# Antibody recognition of an activator of Hsp90 ATPase homologue

The target is an activator of Hsp90 ATPase homologue 1/2-like C-terminal domain-containing protein from Actinomycetota.

Target sequence: MSCIKEVLLPVGADDAWEAVTEPEALEEWLADAVELDLREGGSATFVLPDGEERRAIVEEVSPGERWSFWWWTGDAPGSRVTVELAPAIGGTTVRVTEAPVGPWASAAAPLAAPRRTATPGQRPLTIA

Starting Fv, with heavy (HC) and light (LC) chains each numbered sequentially: VH: QVQLQESGPGLVKPSETLSLTCTVSGYSSTSRIYDNWIRQPFGKGLEWMGYIYLQGFTEFNPSLKNRVTISRDTSKNQFSLKLSSVTAADTAVYYCARLDTSQKSEYWGQGTTVTVSS VL: DIQMTQSPSSLSASVGDRVTITCRASQDIDLSLNWYQQKPGKAPKLLIYYNDNLASGVPSRFSGSGSGTDYTFTISSLQPEDIATYFCQQDLYVPWTFGGGTKLEIK

The two are predicted to dock like this:
Amino acid sequence: MSCIKEVLLPVGADDAWEAVTEPEALEEWLADAVELDLREGGSATFVLPDGEERRAIVEEVSPGERWSFWWWTGDAPGSRVTVELAPAIGGTTVRVTEAPVGPWASAAAPLAAPRRTATPGQRPLTIA
Amino acid sequence: QVQLQESGPGLVKPSETLSLTCTVSGYSSTSRIYDNWIRQPFGKGLEWMGYIYLQGFTEFNPSLKNRVTISRDTSKNQFSLKLSSVTAADTAVYYCARLDTSQKSEYWGQGTTVTVSS
Amino acid sequence: DIQMTQSPSSLSASVGDRVTITCRASQDIDLSLNWYQQKPGKAPKLLIYYNDNLASGVPSRFSGSGSGTDYTFTISSLQPEDIATYFCQQDLYVPWTFGGGTKLEIK
């Protein structure tokens, strides 16, 4: 299953990038506690509001544009979270996608091909 | 030039543990590496056994009933397969394969035959 | 598990012919479909990844297409060196699964 959230932040790309990459900013909308080494192969840990801890590994970092990580808890299958920024009238669009994906799928490719999001399961993006 | 080579015993007794190592040479380190084990009984199809991704996230084929473990030793540029409690049904050619999704490349070992026999 | 039903199981064609192999997944795999070539005694070789992307060094006569559950592999003009068994493989859901293969022979 996969989830997509998209929001317009009324800020420039640098401020939007900070809002989606700085641990303190992520703690305002993604998780209660975040540890993050923002580089390819870097480790991360997220403590969610329900107390669940997710481990993660950073996959791609394109500063000001996108980053992705693979996260999991226990023995459950992992998923990719992709955060993409795009300029827009009035600010910067932020798109957050969580989905199971195969190894060859590109973060820049159209999201999951032409299909609608099948199941809600991601809490809404909270703007700091 | 990138090369993968499987190594390990070619003959394993029933109920014991099959253990194989894949050595990767001629390779520059990158960030998005899936190291896989795949097997193929003679004249039959391919069966994916599992992978190890990044710093140690693993996925295994549920059909192997938790008998499989995959591990990686990045200092030796190696990854390994253990398959416990083997039976004759585990006789196959075993391949290791590395998928590097950041470089859009995939490399396979030549395969090693493992026979399970008393 | 996602079953990959591949057709035909075997195929004979002449040099220069257009060859088509199909693969059907038991559920939507969202373009996460790869095509492999395996020659006797050799490891599989990736030809096409993520539906329609040509792997490095693979001749342009090979192509892939499809969506959802239905995927097609095509060789536009068959060459003598294309004798092999071809497999489709999905990599969206664990376990990753292969089709049963298509043995291609040249007449």
């Amino acid at each position: 299953m996969s989830c997509i959230k998209e929001v317009l932040l009324p800020v420039g790309a640098d401020d939007a990038w900070e809002a989606v990459t700085e641990p303190e900013a992520l703690e305002e909308w993604l998780a209660d506690a975040v540890e993050l080494d923002l580089r390819e192969g870097g480790s991360a840990t997220f403590v969610l509001p329900d107390g669940e801890e997710r481990r993660a590994i950073v996959e791609e970092v394109s500063p000001g544009e996108r980053w992705s990580f693979w996260w999991w808890t226990g023995d459950a299958p992992g998923s990719r979270v992709t955060v993409e920024l795009a300029p827009a009238i009035g600010g910067t669009t932020v798109r957050v996608t969580e989905a199971p994906v195969g190894p060859w799928a590109s973060a820049a490719a159209p999201l999951a091909a032409p299909r609608r999001t099948a199941t809600p399961g991601q809490r809404p993006l909270t703007i700091a | 030039q990138v090369q993968l080579q499987e190594s390990g015993p070619g003959l394993v007794k029933p109920s014991e543990t099959l253990s194989l190592t894949c050595t990767v040479s001629g390779y520059s380190s990158t960030s998005r590496i899936y190291d896989n084990w795949i097997r193929q009984p003679f004249g039959k199809g391919l069966e994916w056994m599992g992978y190890i991704y990044l710093q140690g996230f693993t996925e295994f084929n549920p059909s192997l009933k938790n008998r499989v473990t995959i591990s990686r030793d990045t200092s030796k540029n190696q990854f390994s397969l253990k398959l416990s409690s083997v039976t004759a049904a585990d006789t196959a050619v075993y391949y290791c394969a590395r998928l590097d999704t950041s470089q859009k490349s995939e490399y396979w070992g030549q395969g090693t035959t493992v026979t399970v026999s008393s | 598990d996602i079953q990959m039903t591949q057709s035909p199981s075997s195929l004979s064609a002449s040099v220069g012919d257009r060859v088509t192999i199909t693969c059907r997944a038991s559920q939507d795999i969202d373009l996460s479909l790869n095509w492999y070539q395996q020659k006797p005694g050799k490891a599989p070789k990736l030809l096409i990844y993520y539906n329609d992307n040509l792997a490095s060094g693979v001749p342009s006569r090979f192509s892939g297409s499809g969506s959802g559950t239905d995927y097609t592999f095509t060789i536009s003009s068959l060459q003598p060196e294309d004798i092999a068994t071809y497999f489709c493989q999905q990599d969206l859901y664990v376990p990753w699964t292969f089709g049963g293969g298509t043995k291609l022979e040249i007449k």

All structures and effects below are model predictions, unverified by experiment.

## HC Q55G and K104Y

This candidate's affinity probably rises above that of the starting design. HC Gly55 gives up glutamine's hydrogen bond to the target's Gly41 backbone, while HC Tyr104, like the lysine, only grazes target Trp104. LC Asp30 also loses its salt bridge to target Arg115. The contacts do not explain the gain, but the candidate becomes the working design.

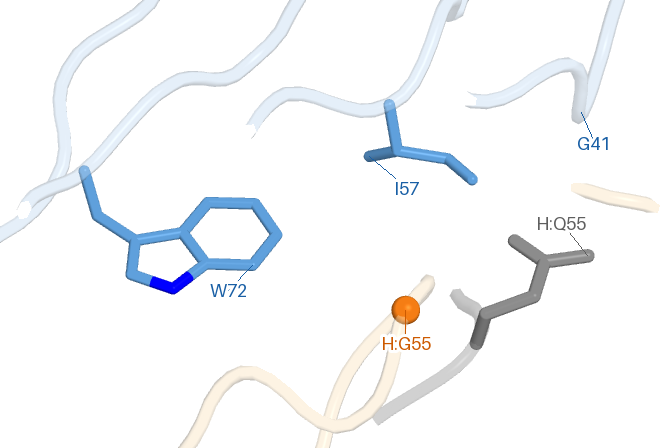
HC Q55G near target Gly41, Ile57 and Trp72, with the old side chain gray, the new orange and target residues blue. Dashes in these pictures mark polar contacts in a single prediction; the description keeps to bonds found in a majority of the models.

## HC S31N and L54M

The predicted interaction benefits. HC Asn31 keeps serine's hydrogen bond to target Glu40 and adds one to the Glu59 backbone. HC Met54 retains leucine's contact with target Ile57 and also reaches Glu59. Longer reach may help at either position, and both replacements are carried forward.

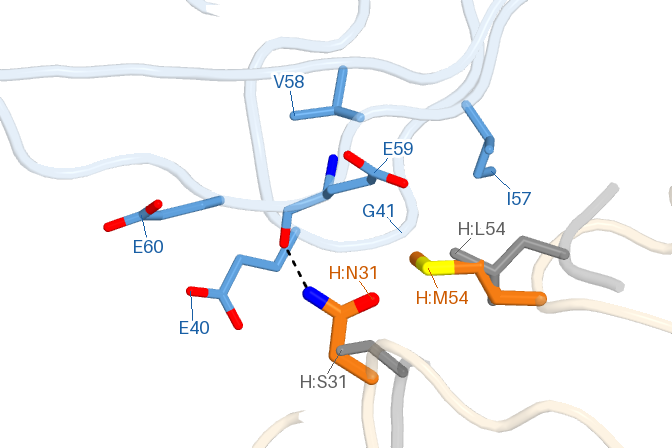
HC S31N and L54M beside target Glu40, Ile57 and Glu59.

## HC L99D and Y104M

These replacements are expected to leave the complex about as stable. HC Asp99 keeps leucine's contact with target Trp104 but loses Pro103, while HC Met104 lies closer against that tryptophan than tyrosine does. Loss and gain may cancel. The working design stands.

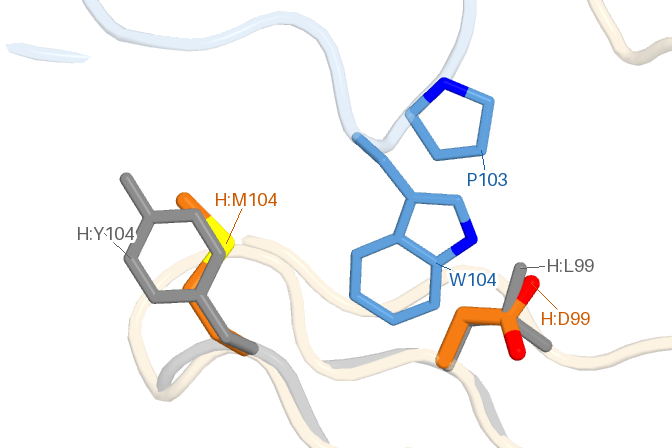
HC L99D and Y104M with target Pro103 and Trp104.

## LC Y49F and D91T

With this pair, the binder is predicted to hold the target far less firmly. In the working design, LC Tyr49 rests against target Trp104 and LC Asp91 against Pro103. Removing the hydroxyl and the carboxylate leaves no reliable binding arrangement, so the cause cannot be traced. Neither replacement is kept.

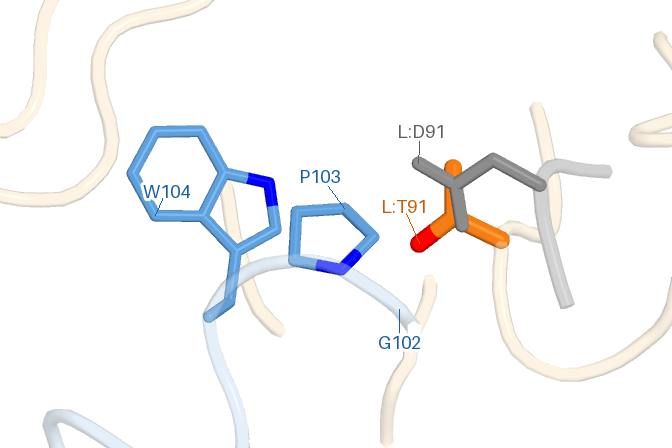
LC D91T near target Gly102, Pro103 and Trp104.

## HC N31R and M54L

Affinity probably sinks far below that of the working design. The binder moves, and both positions lose their hold around target Glu40, Ile57 and Glu59. Since earlier designs accommodate HC Leu54, the likelier cause is HC Arg31, perhaps too long for asparagine's hydrogen bonds despite the acidic neighbors. The pair is dropped.

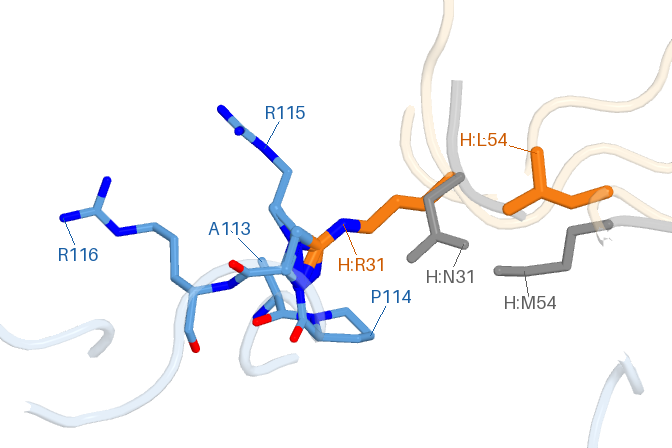
HC N31R and M54L near target Pro114, Arg115 and Arg116, with the old binder superimposed on the new pose.

## HC Y53M and F57L

The modelled interaction suffers severely, and no dependable pose emerges. The replacements remove the HC Tyr53 hydrogen bond to target Glu59 and the rings that meet target Trp70 and Trp72. Aliphatic side chains may cover these flat tryptophans poorly. The working design keeps both aromatics.

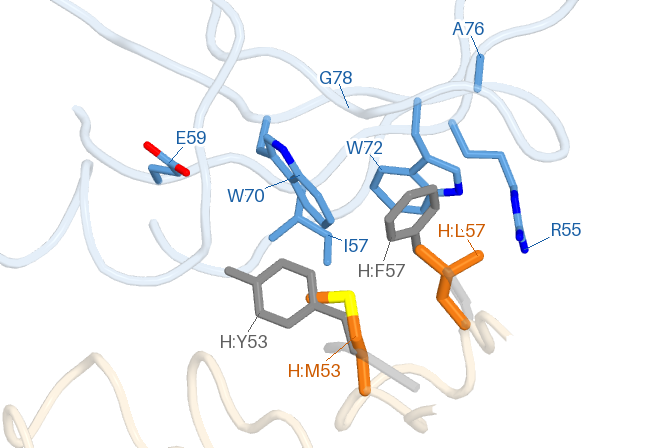
HC Y53M and F57L near target Glu59, Trp70 and Trp72.

## HC Y53S and L99D

This combination is expected to weaken the complex greatly, and its placement is uncertain. HC Asp99 is tolerated alongside HC Met104, so suspicion falls on HC Ser53. Serine has a hydroxyl but lacks tyrosine's reach toward target Glu59 and its ring for Trp70. Neither is retained.

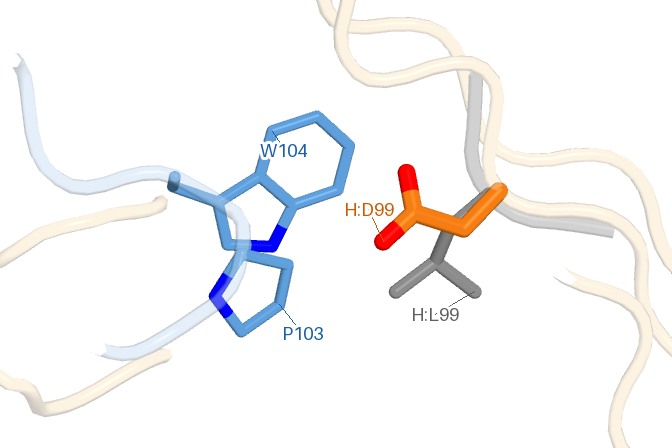
HC L99D by target Pro103 and Trp104, with the variant superimposed on the earlier pose.

## HC D100R and E106I

The binder's predicted hold becomes much looser. HC Arg100 loses aspartate's faint contact with target Trp104, and HC Ile106 only brushes the ring that glutamate lies against. The binder reorients, taking HC Tyr53 from target Glu59 and Trp70 to Ala76 and Pro77. The acids may help shape their own loop, and both stay.

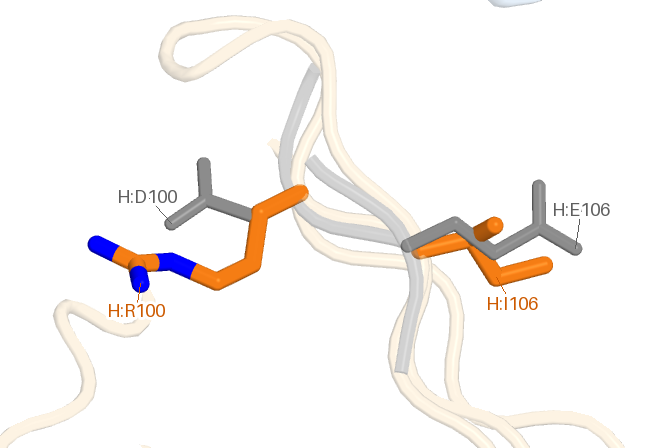
HC D100R and E106I, with the old binder superimposed on the new pose and no target residue near enough to draw.

## HC T30I, HC E59Q and LC Y50I

Affinity probably climbs above that of the working design. Where glutamate only skims target Pro77 and Gly78, HC Gln59 hydrogen-bonds to the Asp75 and Ala76 backbone and rests on Pro77. Its neutral amide can donate hydrogen bonds, which may suit this loop better than a carboxylate.

LC position 50 trades target Ala105 for Trp104, HC position 30 still makes no lasting contact, and HC Tyr53 gains target Ile57. The credit cannot be divided, and all three replacements enter the working design.

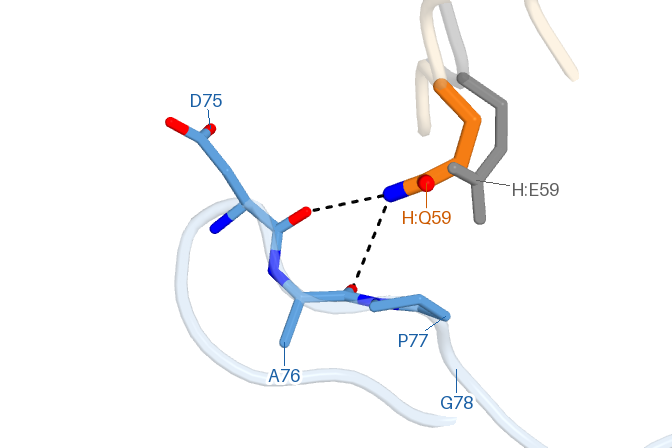
HC E59Q beside target Asp75, Ala76, Pro77 and Gly78.

## HC M54I and LC Y49V

The computed interaction suffers. HC Ile54, shorter and branched, keeps target Ile57 but misses Glu59, and HC Tyr53 loses Ile57. LC Val49 still meets target Trp104, though with a smaller side chain than tyrosine. Either could account for the decline, and neither is adopted.

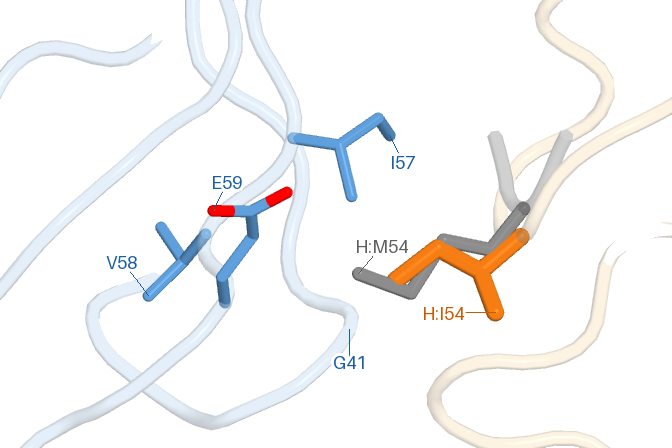
HC M54I near target Ile57 and Glu59.

## HC Y34S, HC F57Y and LC I50Y

Together these are expected to weaken the complex sharply. HC Tyr57 keeps target Trp70 and Trp72 and adds a hydrogen bond to the Gly78 backbone. However, HC Ser34 loses target Pro103, LC Tyr50 leaves Trp104 to graze Ala105, and the binder shifts. Aromatic rings stack well on proline, so losing HC Tyr34 is a plausible cause. The set is discarded.

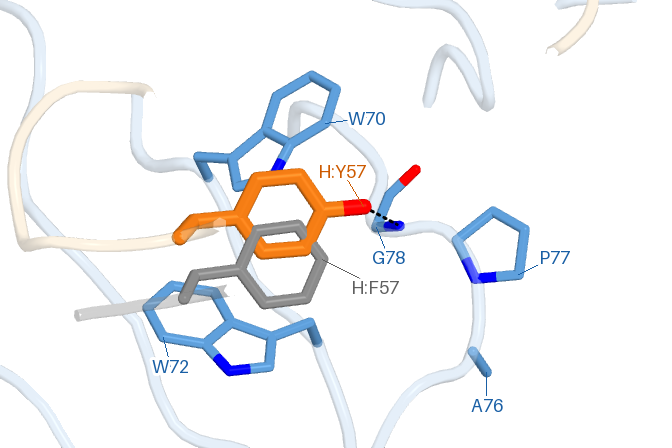
HC F57Y with target Trp70, Trp72 and Gly78.

## HC F57L and LC D91G

With these replacements, the modelled grip is far weaker. HC Leu57 still contacts target Trp70 and Trp72, but LC Gly91 has no side chain to meet Pro103. The binder settles differently, gaining LC contacts with target Trp104 while losing the HC Gln59 hydrogen bonds. The vacancy beside the proline may drive this movement. The working design is unchanged.

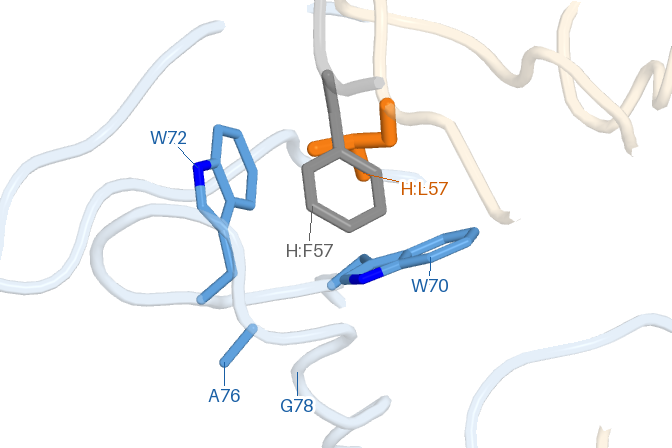
HC F57L near target Trp70 and Trp72.

## HC Y53F and Y104E

Affinity probably falls well below that of the working design. Lacking the hydroxyl that bonds to target Glu59, HC Phe53 moves from Ile57 and Trp70 to Asp75, Ala76 and Pro77 as the binder reorients. HC Glu104 only brushes target Trp104, which tyrosine contacts closely in the current working design. The hydroxyl may fix the orientation, though the added charge could also matter. Both tyrosines remain.

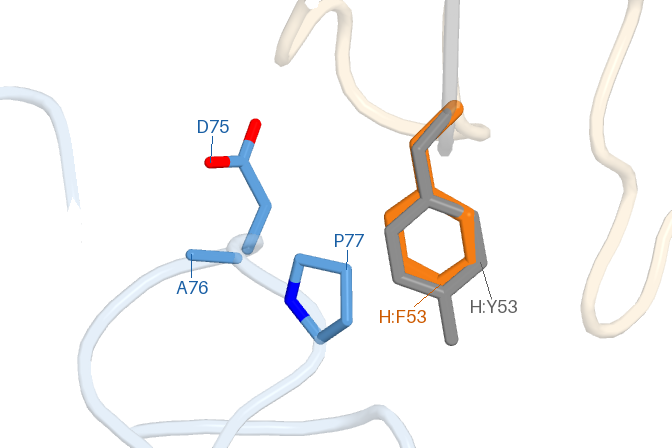
HC Y53F by target Asp75, Ala76 and Pro77, with the old binder superimposed on the new pose.

## HC L99V and LC Y93Q

The predicted interaction worsens. HC Val99 keeps target Trp104 but falls short of Pro103, and LC Gln93 loses the contact tyrosine now makes with Pro100. LC Leu92 also releases target Val101. Since HC Asp99 loses the same proline contact without a net penalty, the LC replacement may matter more. Neither is carried forward.

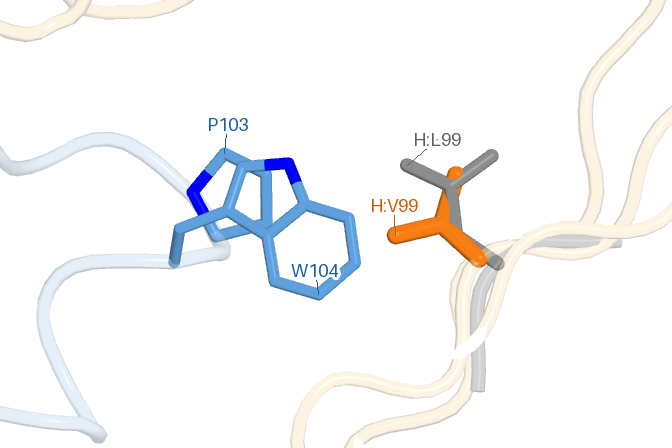
HC L99V beside target Pro103 and Trp104.

## HC R32S and LC Y93D

This pair is expected to weaken the complex. HC Ser32 removes a positive charge near target Arg80 but forfeits arginine's contact with Glu59. LC Asp93 loses target Pro100. The lost contacts appear to outweigh any relief of repulsion, so the working design stands.

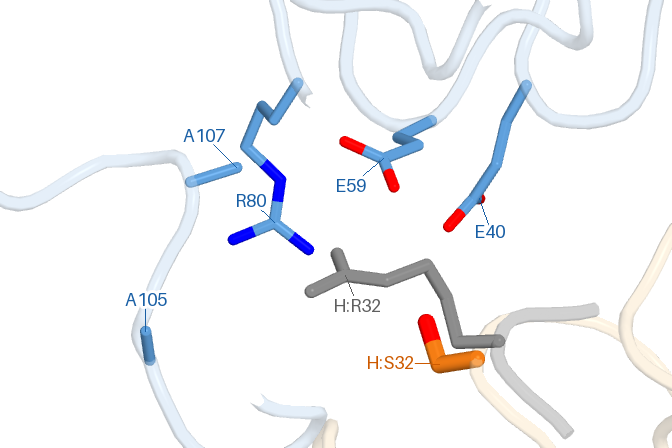
HC R32S near target Glu40, Glu59 and Arg80.

## LC S32I and D91M

The binder is predicted to hold the target much less firmly. LC Ile32 meets target Trp104 and Ala105, whereas serine only grazes Gly102, and LC Met91 trades Pro103 for Trp104. The binder shifts, and HC contacts with target Ile57, Ala76 and Trp104 are lost. The added bulk may displace the loop from its fit. Neither replacement is kept.

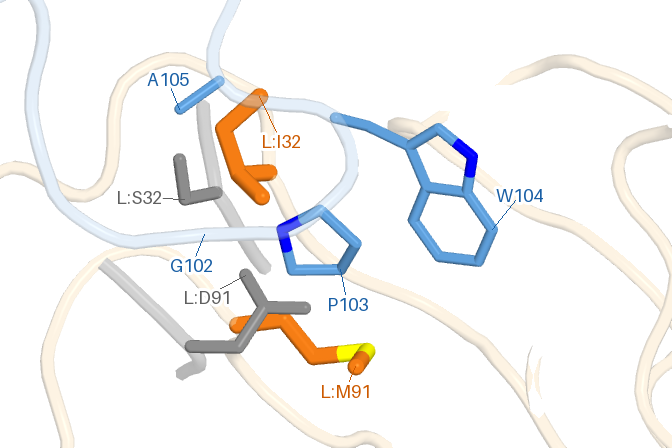
LC S32I and D91M beside target Gly102, Pro103, Trp104 and Ala105.

## The resulting design

The best design overall carries HC T30I, S31N, L54M, Q55G, E59Q and K104Y with LC Y50I. Its interface is modelled with confidence, and its predicted binding is far stronger than at the start.

Final sequence: VH: QVQLQESGPGLVKPSETLSLTCTVSGYSSINRIYDNWIRQPFGKGLEWMGYIYMGGFTQFNPSLKNRVTISRDTSKNQFSLKLSSVTAADTAVYYCARLDTSQYSEYWGQGTTVTVSS VL: DIQMTQSPSSLSASVGDRVTITCRASQDIDLSLNWYQQKPGKAPKLLIYINDNLASGVPSRFSGSGSGTDYTFTISSLQPEDIATYFCQQDLYVPWTFGGGTKLEIK

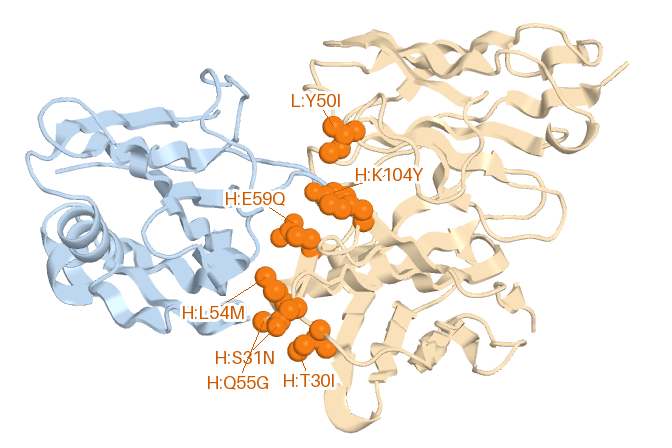
The final complex, with the target pale blue, the binder pale orange and side chains that differ from the start as orange spheres.

## What the target asks of a binder

On the target's strands, the predictions favor aromatics against Trp70 and Trp72: HC Phe57, and HC Tyr53 with its hydroxyl toward Glu59. Long side chains, HC Met54 and Arg32, cover the neighboring Ile57 and Glu59 surface. Neutral amides at HC positions 31 and 59 suit the target's exposed backbone.

Along the target loop from Pro100 to Trp104, the predictions favor a close, largely aromatic and aliphatic enclosure. HC Tyr34, LC Asp91 and LC Trp96 meet Pro103, and LC Tyr93 meets Pro100. HC Leu99, Thr101, Tyr104 and Glu106 surround Trp104 with LC Leu46, Tyr49 and Ile50.

The models disfavor candidates that replace HC Tyr53 or LC Asp91, shrink HC Tyr34 or put arginine at HC position 31, although none of these is tested alone. New local contacts bring no predicted benefit when they come with a shift that loosens the rest of the interface.